The starting design is an antibody Fv modelled against a VOC domain-containing protein from Actinomycetes, possibly just one domain of it. Every structure and effect here comes from computation, and none has been checked at the bench.

Target sequence: MTVTLNHTIVPAADHREAARFFASVMGLEELPPAGRNGHFAPVRVNDTLTLDFMTVTDPEGHHLAFDVDPATFDAILSRIRTAGIPYGNDPTRPDNSRTDHPLCPRGLFFQDETGNLYEVMSPA

Starting design: VH: EVQLVESGGGLVQPGGSLRLSCAASGFSISDYDMHWVRQAPGKGLEWVASINDDGDYISYADSVKGRFTISADTSKNTAYLQMNSLRAEDTAVYYCARDSEYEDDDPYYIGYRIDYWGQGTLVTVSS VL: DIQMTQSPSSLSASVGDRVTITCRASQSISKDLAWYQQKPGKAPKLLIYSASTLQSGVPSRFSGSRSGTDFTLTISSLQPEDFATYYCQQNWDDILTFGQGTKVEIK

In silico complex, binder last:
Amino acid sequence: MTVTLNHTIVPAADHREAARFFASVMGLEELPPAGRNGHFAPVRVNDTLTLDFMTVTDPEGHHLAFDVDPATFDAILSRIRTAGIPYGNDPTRPDNSRTDHPLCPRGLFFQDETGNLYEVMSPA
Amino acid sequence: EVQLVESGGGLVQPGGSLRLSCAASGFSISDYDMHWVRQAPGKGLEWVASINDDGDYISYADSVKGRFTISADTSKNTAYLQMNSLRAEDTAVYYCARDSEYEDDDPYYIGYRIDYWGQGTLVTVSS
Amino acid sequence: DIQMTQSPSSLSASVGDRVTITCRASQSISKDLAWYQQKPGKAPKLLIYSASTLQSGVPSRFSGSRSGTDFTLTISSLQPEDFATYYCQQNWDDILTFGQGTKVEIK
């Protein structure tokens, strides 16, 4: 018997903009609008997990952490650098442009305009 | 002074087409969901179609799927209902309606209400 | 589709009467129910949303309540301008459905 997280809501000031930003950085697929009247902008993370970005008033950002392989980490970092997105190795300083992470050989944090904190961790 | 003004109704033969327009003023349709709701003579209200504020989520009543198309042109602040393959049972007054979101104490609750209606435009489908 | 069964289909009442109209949903719709008033030849007008919240500008003699899937519109003291047809409408899903309507007539 296995329990897996199927989906969760990620709050946003503008759910379409937040989903596009996250999906473009992470290299993930945006799905068609879902939920009542399209109030979710879904992003498929993997075969079993979807993030539902939702516009809410005065959103409080969430902290989400992702394990990725080293090639995926390189691609994400390259897209972050090319787009000029601030990133860092510390959740309180996500703009120091460092990837030396205390829990893994490489990791980074970046934020969207809502203040959601996305953490990407690589084993090498 | 929110206003919705429908136009384009009239007499049409079965199998014909009409395009209804809903000109909005006092608000931008890009900020609200829009609906078409019809009422056959002497009958109740029947929802027909909806389009969300961004224009990327559209729904239809089963009775009109494949025949009617809802759309919006934000540059003209106007919603449309293209009606094809019309049938006698499509005879009705067609209302355009604006939907407003509201919130409660739960930040993940989104409520909806139709807060403004146009005056309606009559479509008669008859040989 | 969520069915909204409204009752009665019509009623006769006098000015000053307390009037109660009910609407039953075929499944749970939480509090996502609205009430509309429609006078002959006119568009519907929103009275109540979220089952019990009064729309701005609507007189306080109108009230709404919910018990499970049963919803009630009450007019505490009927006025001459309240003779009209009333509709409930669920907005739980993106396929909207209305009750059949209740015509309130002068006795």
């Amino acid at each position: 018997m296995t329990v897996t997280l199927n989906h969760t809501i990620v709050p946003a000031a503008d759910h379409r903009e937040a989903a596009r930003f996250f999906a473009s950085v992470m290299g993930l697929e945006e799905l068609p609008p879902a939920g009542r009247n399209g109030h979710f902008a879904p992003v498929r993370v993997n075969d079993t997990l979807t993030l539902d970005f939702m516009t809410v008033t005065d959103p409080e950002g969430h902290h989400l952490a992702f394990d990725v392989d080293p090639a995926t980490f390189d691609a994400i970092l390259s897209r972050i650098r090319t787009a000029g997105i601030p990133y860092g190795n510390d959740p309180t300083r996500p703009d120091n442009s460092r990837t030396d992470h205390p829990l893994c050989p490489r990791g980074l944090f970046f934020q969207d305009e809502t203040g959601n904190l996305y953490e990407v961790m690589s084993p090498a | 002074e929110v206003q919705l003004v429908e136009s384009g109704g009239g007499l049409v033969q079965p199998g014909g087409s009409l395009r209804l327009s809903c000109a909005a003023s006092g608000f931008s349709i890009s900020d609200y969901d829009m609906h078409w709701v019809r009422q056959a003579p002497g009958k109740g209200l029947e929802w027909v179609a909806s389009i969300n504020d961004d224009g990327d989520y559209i729904s239809y009543a089963d009775s009109v799927k494949g025949r009617f198309t809802i759309s919006a042109d934000t540059s003209k602040n106007t919603a449309y209902l293209q009606m094809n393959s019309l049938r006698a049972e499509d005879t009705a007054v067609y209302y355009c309606a604006r939907d407003s979101e509201y919130e409660d104490d739960d930040p993940y609750y989104i409520g909806y209400r139709i807060d403004y209606w146009g005056q309606g435009t009559l479509v008669t489908v008859s040989s | 589709d969520i069915q909204m069964t409204q009752s009665p289909s019509s009623l006769s009442a006098s000015v000053g009467d307390r009037v109660t109209i009910t609407c039953r949903a075929s499944q749970s719709i939480s509090k996502d129910l609205a009430w509309y008033q429609q006078k002959p030849g006119k568009a519907p007008k929103l009275l109540i949303y979220s089952a019990s919240t009064l729309q701005s500008g609507v007189p306080s003699r109108f009230s709404g309540s919910r018990s499970g899937t049963d919803f009630t519109l009450t007019i505490s003291s009927l006025q001459p301008e309240d003779f009209a047809t009333y509709y409930c409408q669920q907005n739980w899903d993106d396929i909207l459905t209305f009750g059949q309507g209740t015509k309130v007539e002068i006795k």

Binder residues are marked HC (heavy chain) or LC (light chain), numbered sequentially along each chain; unmarked residues belong to the target. The Fv gathers around the target loop from Pro33 to His39. CDR-H1 and CDR-H2 meet Asn37, and CDR-H2 also pairs acidic side chains with helical Arg16. CDR-H3 stretches from the loop to the strand residues Ile9, Met54 and His62, while CDR-L3 hydrogen-bonds to Arg36.

The first step is LC N91Y/D94W, in CDR-L3. LC Asn91 makes a backbone hydrogen bond to Arg36, and LC Asp94 grazes Arg36 and Asn37. Note on this pair: predicted binding falls sharply. No reliable docked arrangement emerges. The rings may crowd the loop, though neither can be blamed individually.

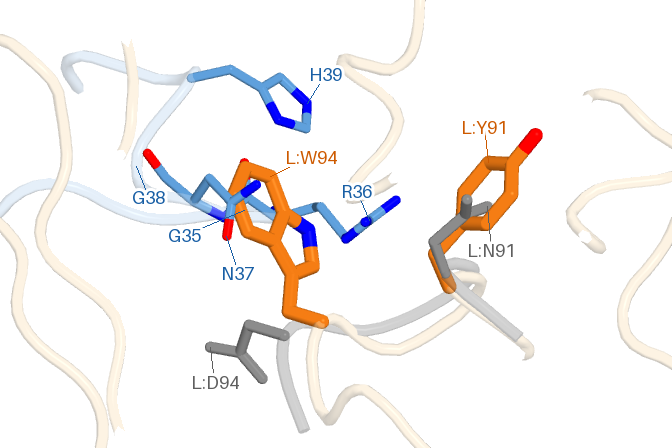
LC N91Y/D94W is overlaid on the earlier pose near Arg36 and Asn37, with old side chains gray, new ones orange and target residues blue. Each close-up shows one of several predicted models, with close polar atoms joined by dashes; only those that persist from model to model count as bonds in the text.

Next comes HC Y57W/I110Y. HC Tyr57, in CDR-H2, lies against Pro33, Asn37 and Gly38; HC Ile110, in CDR-H3, rests on His39 and Met54. The predicted affinity is severely compromised. The model cannot place this variant confidently, perhaps because one or both sites lack room for a larger residue.

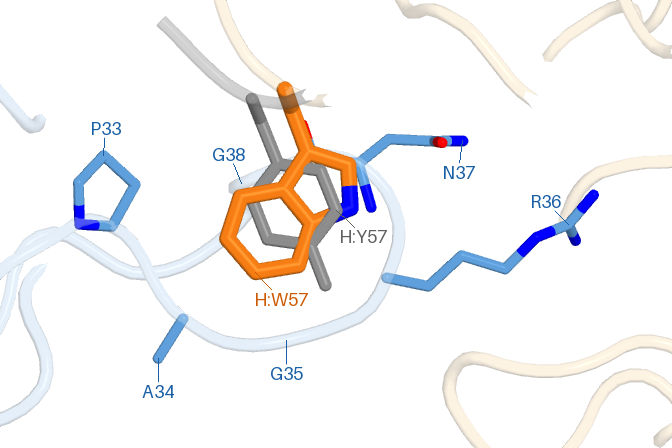
HC Y57W is shown beside Pro33, Asn37 and Gly38.

In HC E103T with LC D94N, HC Glu103 is the CDR-H3 residue hydrogen-bonded to Thr57, and LC Asp94 skims the loop. With these changes included, the binder is expected to track the starting design closely. HC Thr103 finds no lasting partner, while LC Asn94 leans on Arg36 and HC Tyr57 gains contacts with Gly35 and Arg36. The lost bond may be minor or offset by these gains. Neither change is kept.

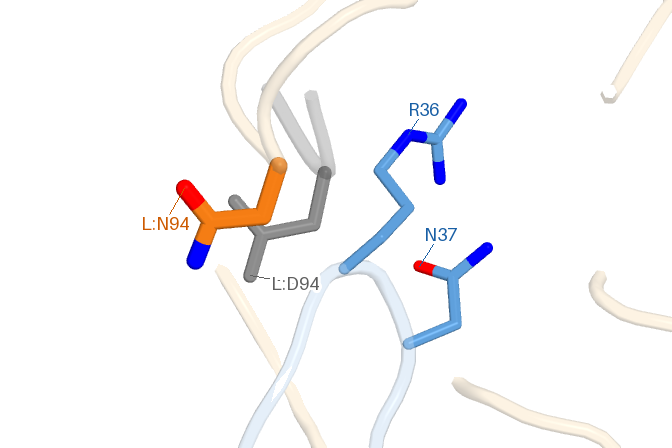
LC D94N is shown with Arg36 and Asn37.

The following step is HC D99E with LC N91T. HC Asp99, in CDR-H3, has no steady hold on the target, and LC Asn91 has its backbone bond to Arg36. Note on these changes: predicted binding goes up, and both carry forward. HC Glu99 forms a salt bridge with Arg36 and a hydrogen bond to Asn37, while LC Thr91 preserves the backbone bond. Glutamate's extra methylene plausibly brings the charge within reach, although the threonine may contribute too.

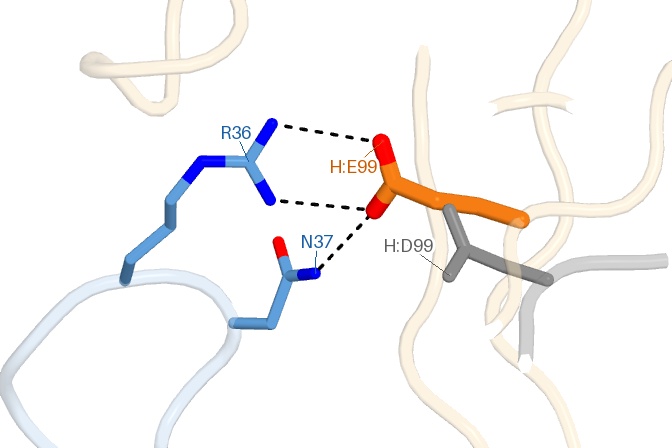
HC D99E is shown with Arg36 and Asn37.

HC P107I replaces a CDR-H3 proline that only brushes Val56. Modelled affinity is compromised relative to the best design so far. Isoleucine makes no better contact, and HC Asp56 loses the packing it now has against Pro33. Proline may help shape CDR-H3, but the contacts give no clear explanation.

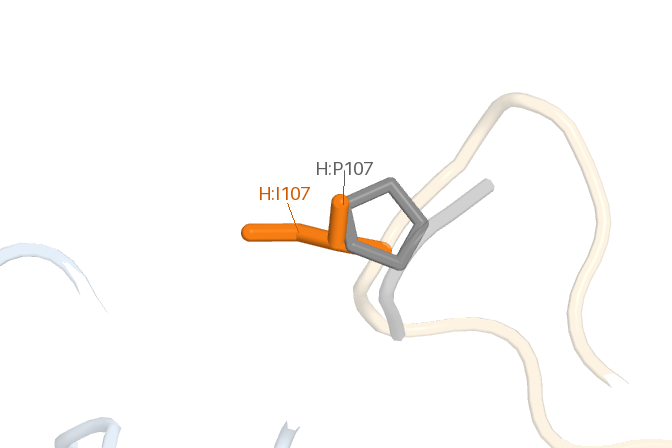
HC P107I is shown with no target residue close enough to draw.

Now take HC Y57N with LC D94H. HC Tyr57 covers its loop patch and, in the current design, hydrogen-bonds to the Gly35 backbone; LC Asp94 now rests against Arg36. Carrying both, the binder is predicted to fall far behind the best design so far. HC Asn57 bonds to the Arg36 backbone but loses the ring's packing, and LC His94 scarcely reaches Arg36. Neighbouring packing on Asn37 and Arg16 also disappears, suggesting a wider loosening.

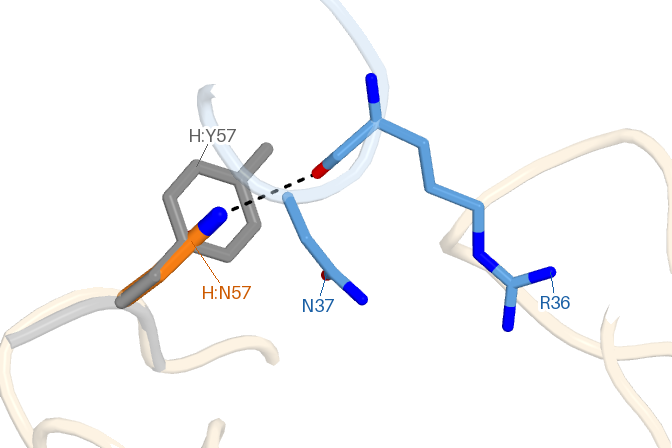
HC Y57N is shown near Arg36 and Asn37, with the old binder overlaid on the new pose.

HC E99L with LC D94I changes both sides of Arg36: HC Glu99 bonds to it and to Asn37, and LC Asp94 lies against it. Note on this combination: predicted binding drops steeply. No dependable pose is found. Hydrocarbon side chains offer neither charge nor hydrogen bonds, so these polar target residues are probably left poorly partnered.

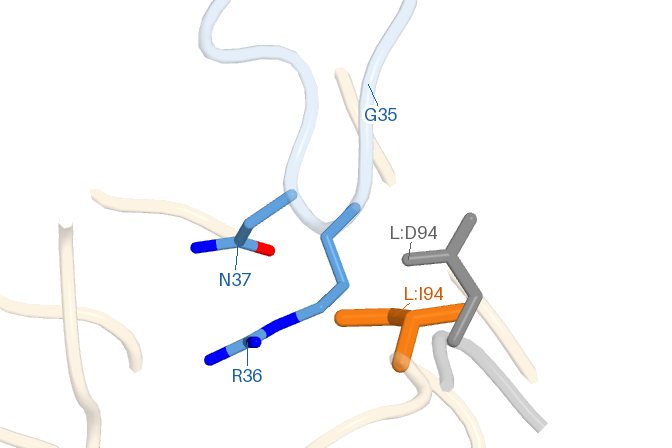
LC D94I is shown beside Gly35, Arg36 and Asn37.

HC Y57N now appears alone, replacing the tyrosine that touches Pro33, Gly35, Asn37 and Gly38. The computed affinity is reduced. HC Asn57 hydrogen-bonds to Asn37 and LC Asp94 gains a salt bridge to Arg36, but HC Asp33 loses its packing on Asn37 and HC Asn52 lets go of it. A small amide apparently cannot replace a broad ring against proline and glycine. The larger drop earlier suggests that LC D94H added a cost there.

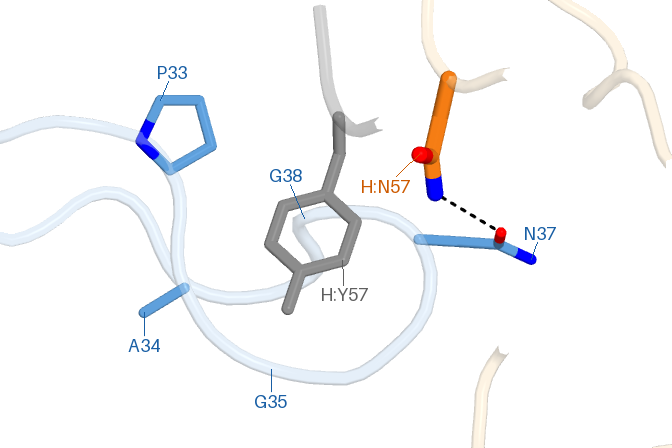
HC Y57N is shown with Pro33, Gly35, Asn37 and Gly38.

HC Y57L/E99A alters the same loop-covering tyrosine and the glutamate bonded to Arg36 and Asn37. As long as both are included, the binder is expected to trail the best design so far by a wide margin. Its placement becomes uncertain. Leucine lacks the flat ring and alanine the charge, and either loss could matter.

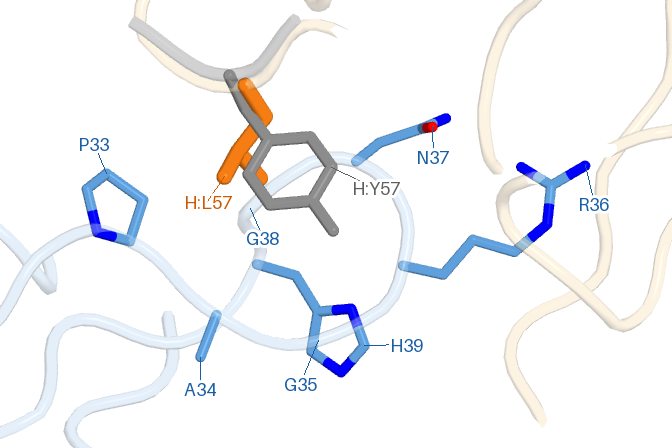
HC Y57L is overlaid on the earlier pose beside the loop from Pro33 to His39.

HC D33H moves to CDR-H1, where HC Asp33 hydrogen-bonds to Asn37 and packs against it. Note on HC D33H: predicted binding rises, and the histidine is kept. It retains the packing without the hydrogen bond, so contacts alone do not explain the gain. The ring may fit the amide better, or removing a negative charge near HC Glu99 may help.

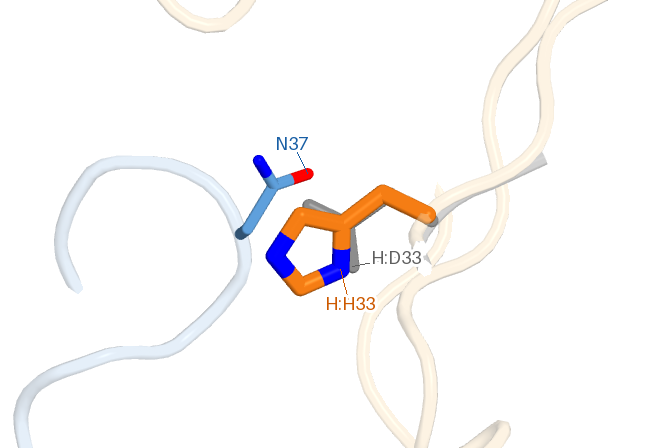
HC D33H is shown with Asn37.

In HC D56W/I110F, HC Asp56 of CDR-H2 salt-bridges Arg16 and touches Pro33, while HC Ile110 sits on His39 and Met54. Predicted affinity is heavily compromised. HC Trp56 spreads over Arg16, Pro33 and Gly38, but the salt bridges from HC Asp56 and HC Asp54 both vanish. HC Phe110 keeps only Met54, and HC Asn52 loses its packing on Asn37. The added bulk seems to disturb the fit.

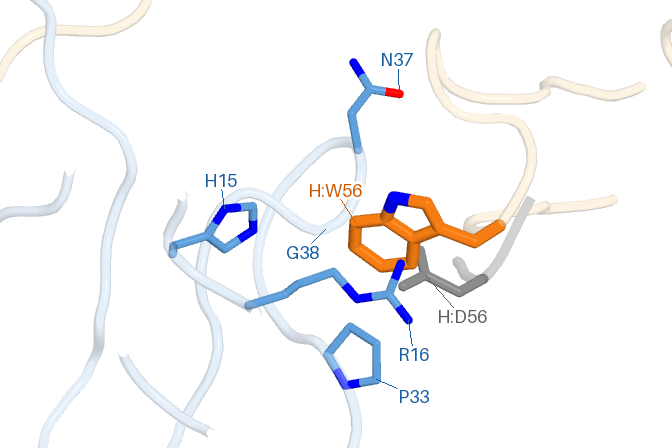
HC D56W is shown with Arg16, Pro33 and Gly38.

HC D56E/E99D keeps both charges and alters their reach. The old residues salt-bridge Arg16 and Arg36 respectively, and also contact Pro33 and Asn37. With this pair, the binder is predicted to do far worse than the best design so far. HC Glu56 merely rests on Arg16, and HC Asp54 loses its packing there; HC Asp99 pairs with Arg36 but misses Asn37. Length appears to matter as well as charge, at one site or both.

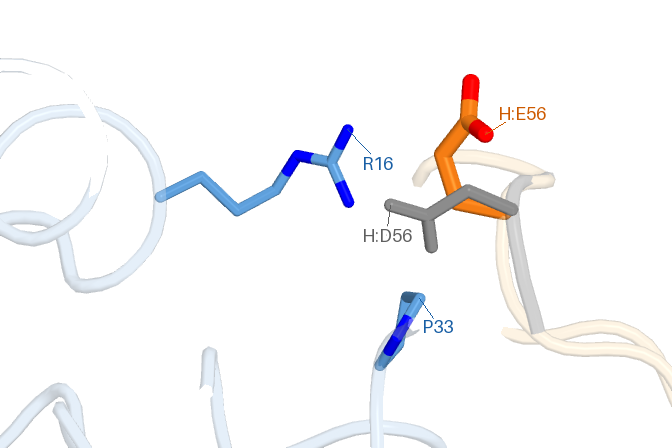
HC D56E is shown with Arg16 and Pro33.

HC Y108R replaces the CDR-H3 tyrosine that lies on Ile9 and Val56 and hydrogen-bonds to His62. Note on HC Y108R: computed binding goes down markedly. Arginine only grazes Met54, and HC Ile110 slips off His39. A flexible, charged side chain is probably ill suited to this largely hydrophobic patch.

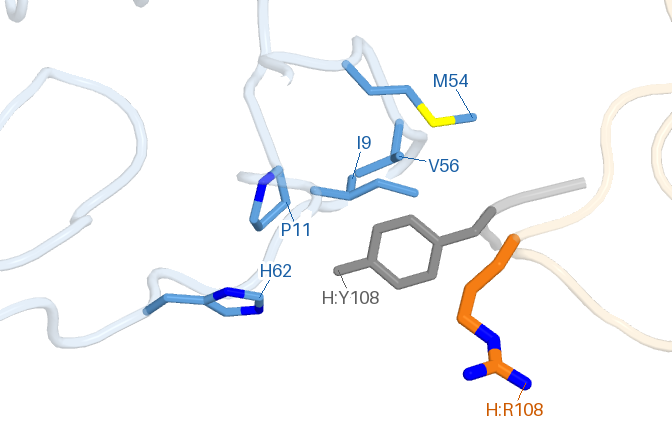
HC Y108R is shown among Ile9, Pro11, Met54, Val56 and His62.

HC D54N comes with LC I95P. HC Asp54, in CDR-H2, packs against Arg16 and salt-bridges it; LC Ile95, in CDR-L3, has no consistent target contact. Predicted affinity is improved, and both changes carry forward. HC Asn54 keeps the packing without the bridge, and LC Pro95 also stays clear of the target. Around Arg36, LC Asp94 trades packing for a salt bridge, LC Leu96 makes contact, and LC Asp93 loses its backbone bond. Proline may reshape CDR-L3 favorably, but neither change is tested alone.

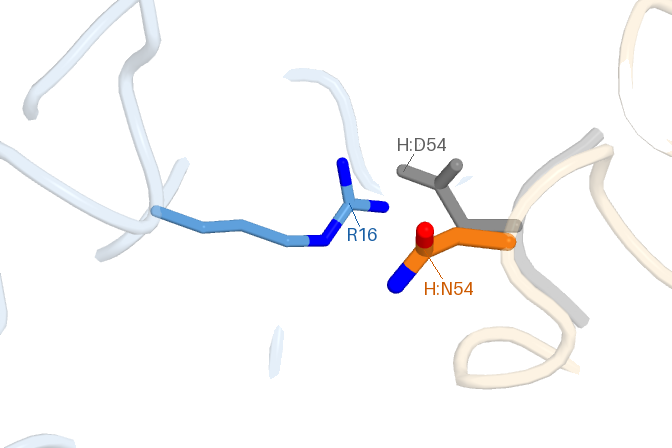
HC D54N is shown with Arg16.

HC N52R changes the CDR-H2 asparagine that sits against Asn37 and hydrogen-bonds to its backbone. With it included, the binder is expected to greatly underperform the best design so far. The model settles on no convincing complex. Arginine is probably too long here, and brings positive charge toward an arginine-bearing surface.

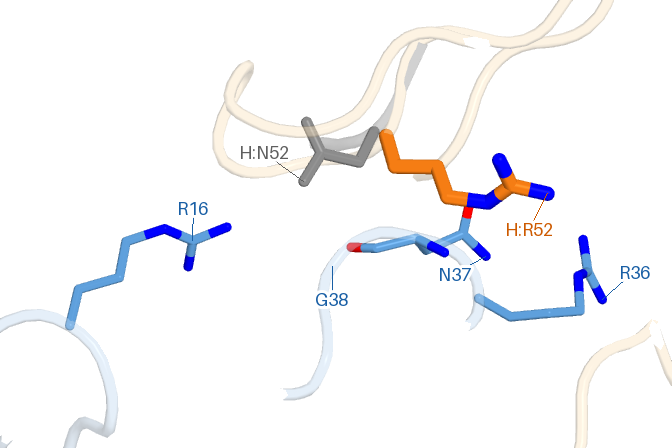
HC N52R is overlaid on the earlier pose near Arg16, Arg36, Asn37 and Gly38.

The best design overall carries HC D33H/D54N/D99E and LC N91T/I95P. Its interface is confidently modelled, and it is predicted to bind far better than the start.

Final design: VH: EVQLVESGGGLVQPGGSLRLSCAASGFSISDYHMHWVRQAPGKGLEWVASINDNGDYISYADSVKGRFTISADTSKNTAYLQMNSLRAEDTAVYYCARESEYEDDDPYYIGYRIDYWGQGTLVTVSS VL: DIQMTQSPSSLSASVGDRVTITCRASQSISKDLAWYQQKPGKAPKLLIYSASTLQSGVPSRFSGSRSGTDFTLTISSLQPEDFATYYCQQTWDDPLTFGQGTKVEIK

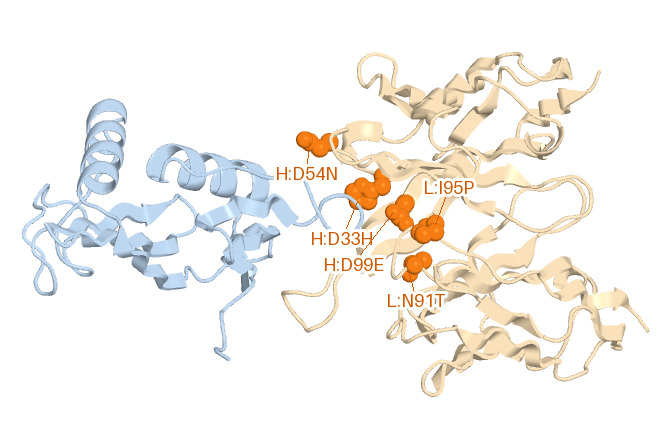
The final complex shows the target in pale blue and the binder in pale orange, with side chains that differ from the start as orange spheres.

The predictions favor a binder that surrounds Arg36 and Asn37 with well-fitted polar groups: HC Glu99 reaching both, LC Asp94 pairing with Arg36, and HC His33 and the compact HC Asn52 against Asn37. LC Thr91, LC Leu96 and HC Tyr112 complete that enclosure, with LC Pro95 alongside. At Arg16, the favored design has a short acid at HC Asp56 and a neutral neighbour in HC Asn54.

The flatter and more hydrophobic surfaces favor HC Tyr57 over Pro33 and the loop glycines, HC Tyr108 on Ile9, Pro11 and Val56, and HC Ile110 on His39 and Met54. HC Pro107 is worth keeping despite its slight contact. The predictions argue against arginine in place of HC Asn52 or HC Tyr108 and against shrinking HC Tyr57. From paired changes only, they also discourage bulkier aromatics around the loop and removing or resizing the acids at HC Asp56 and HC Glu99.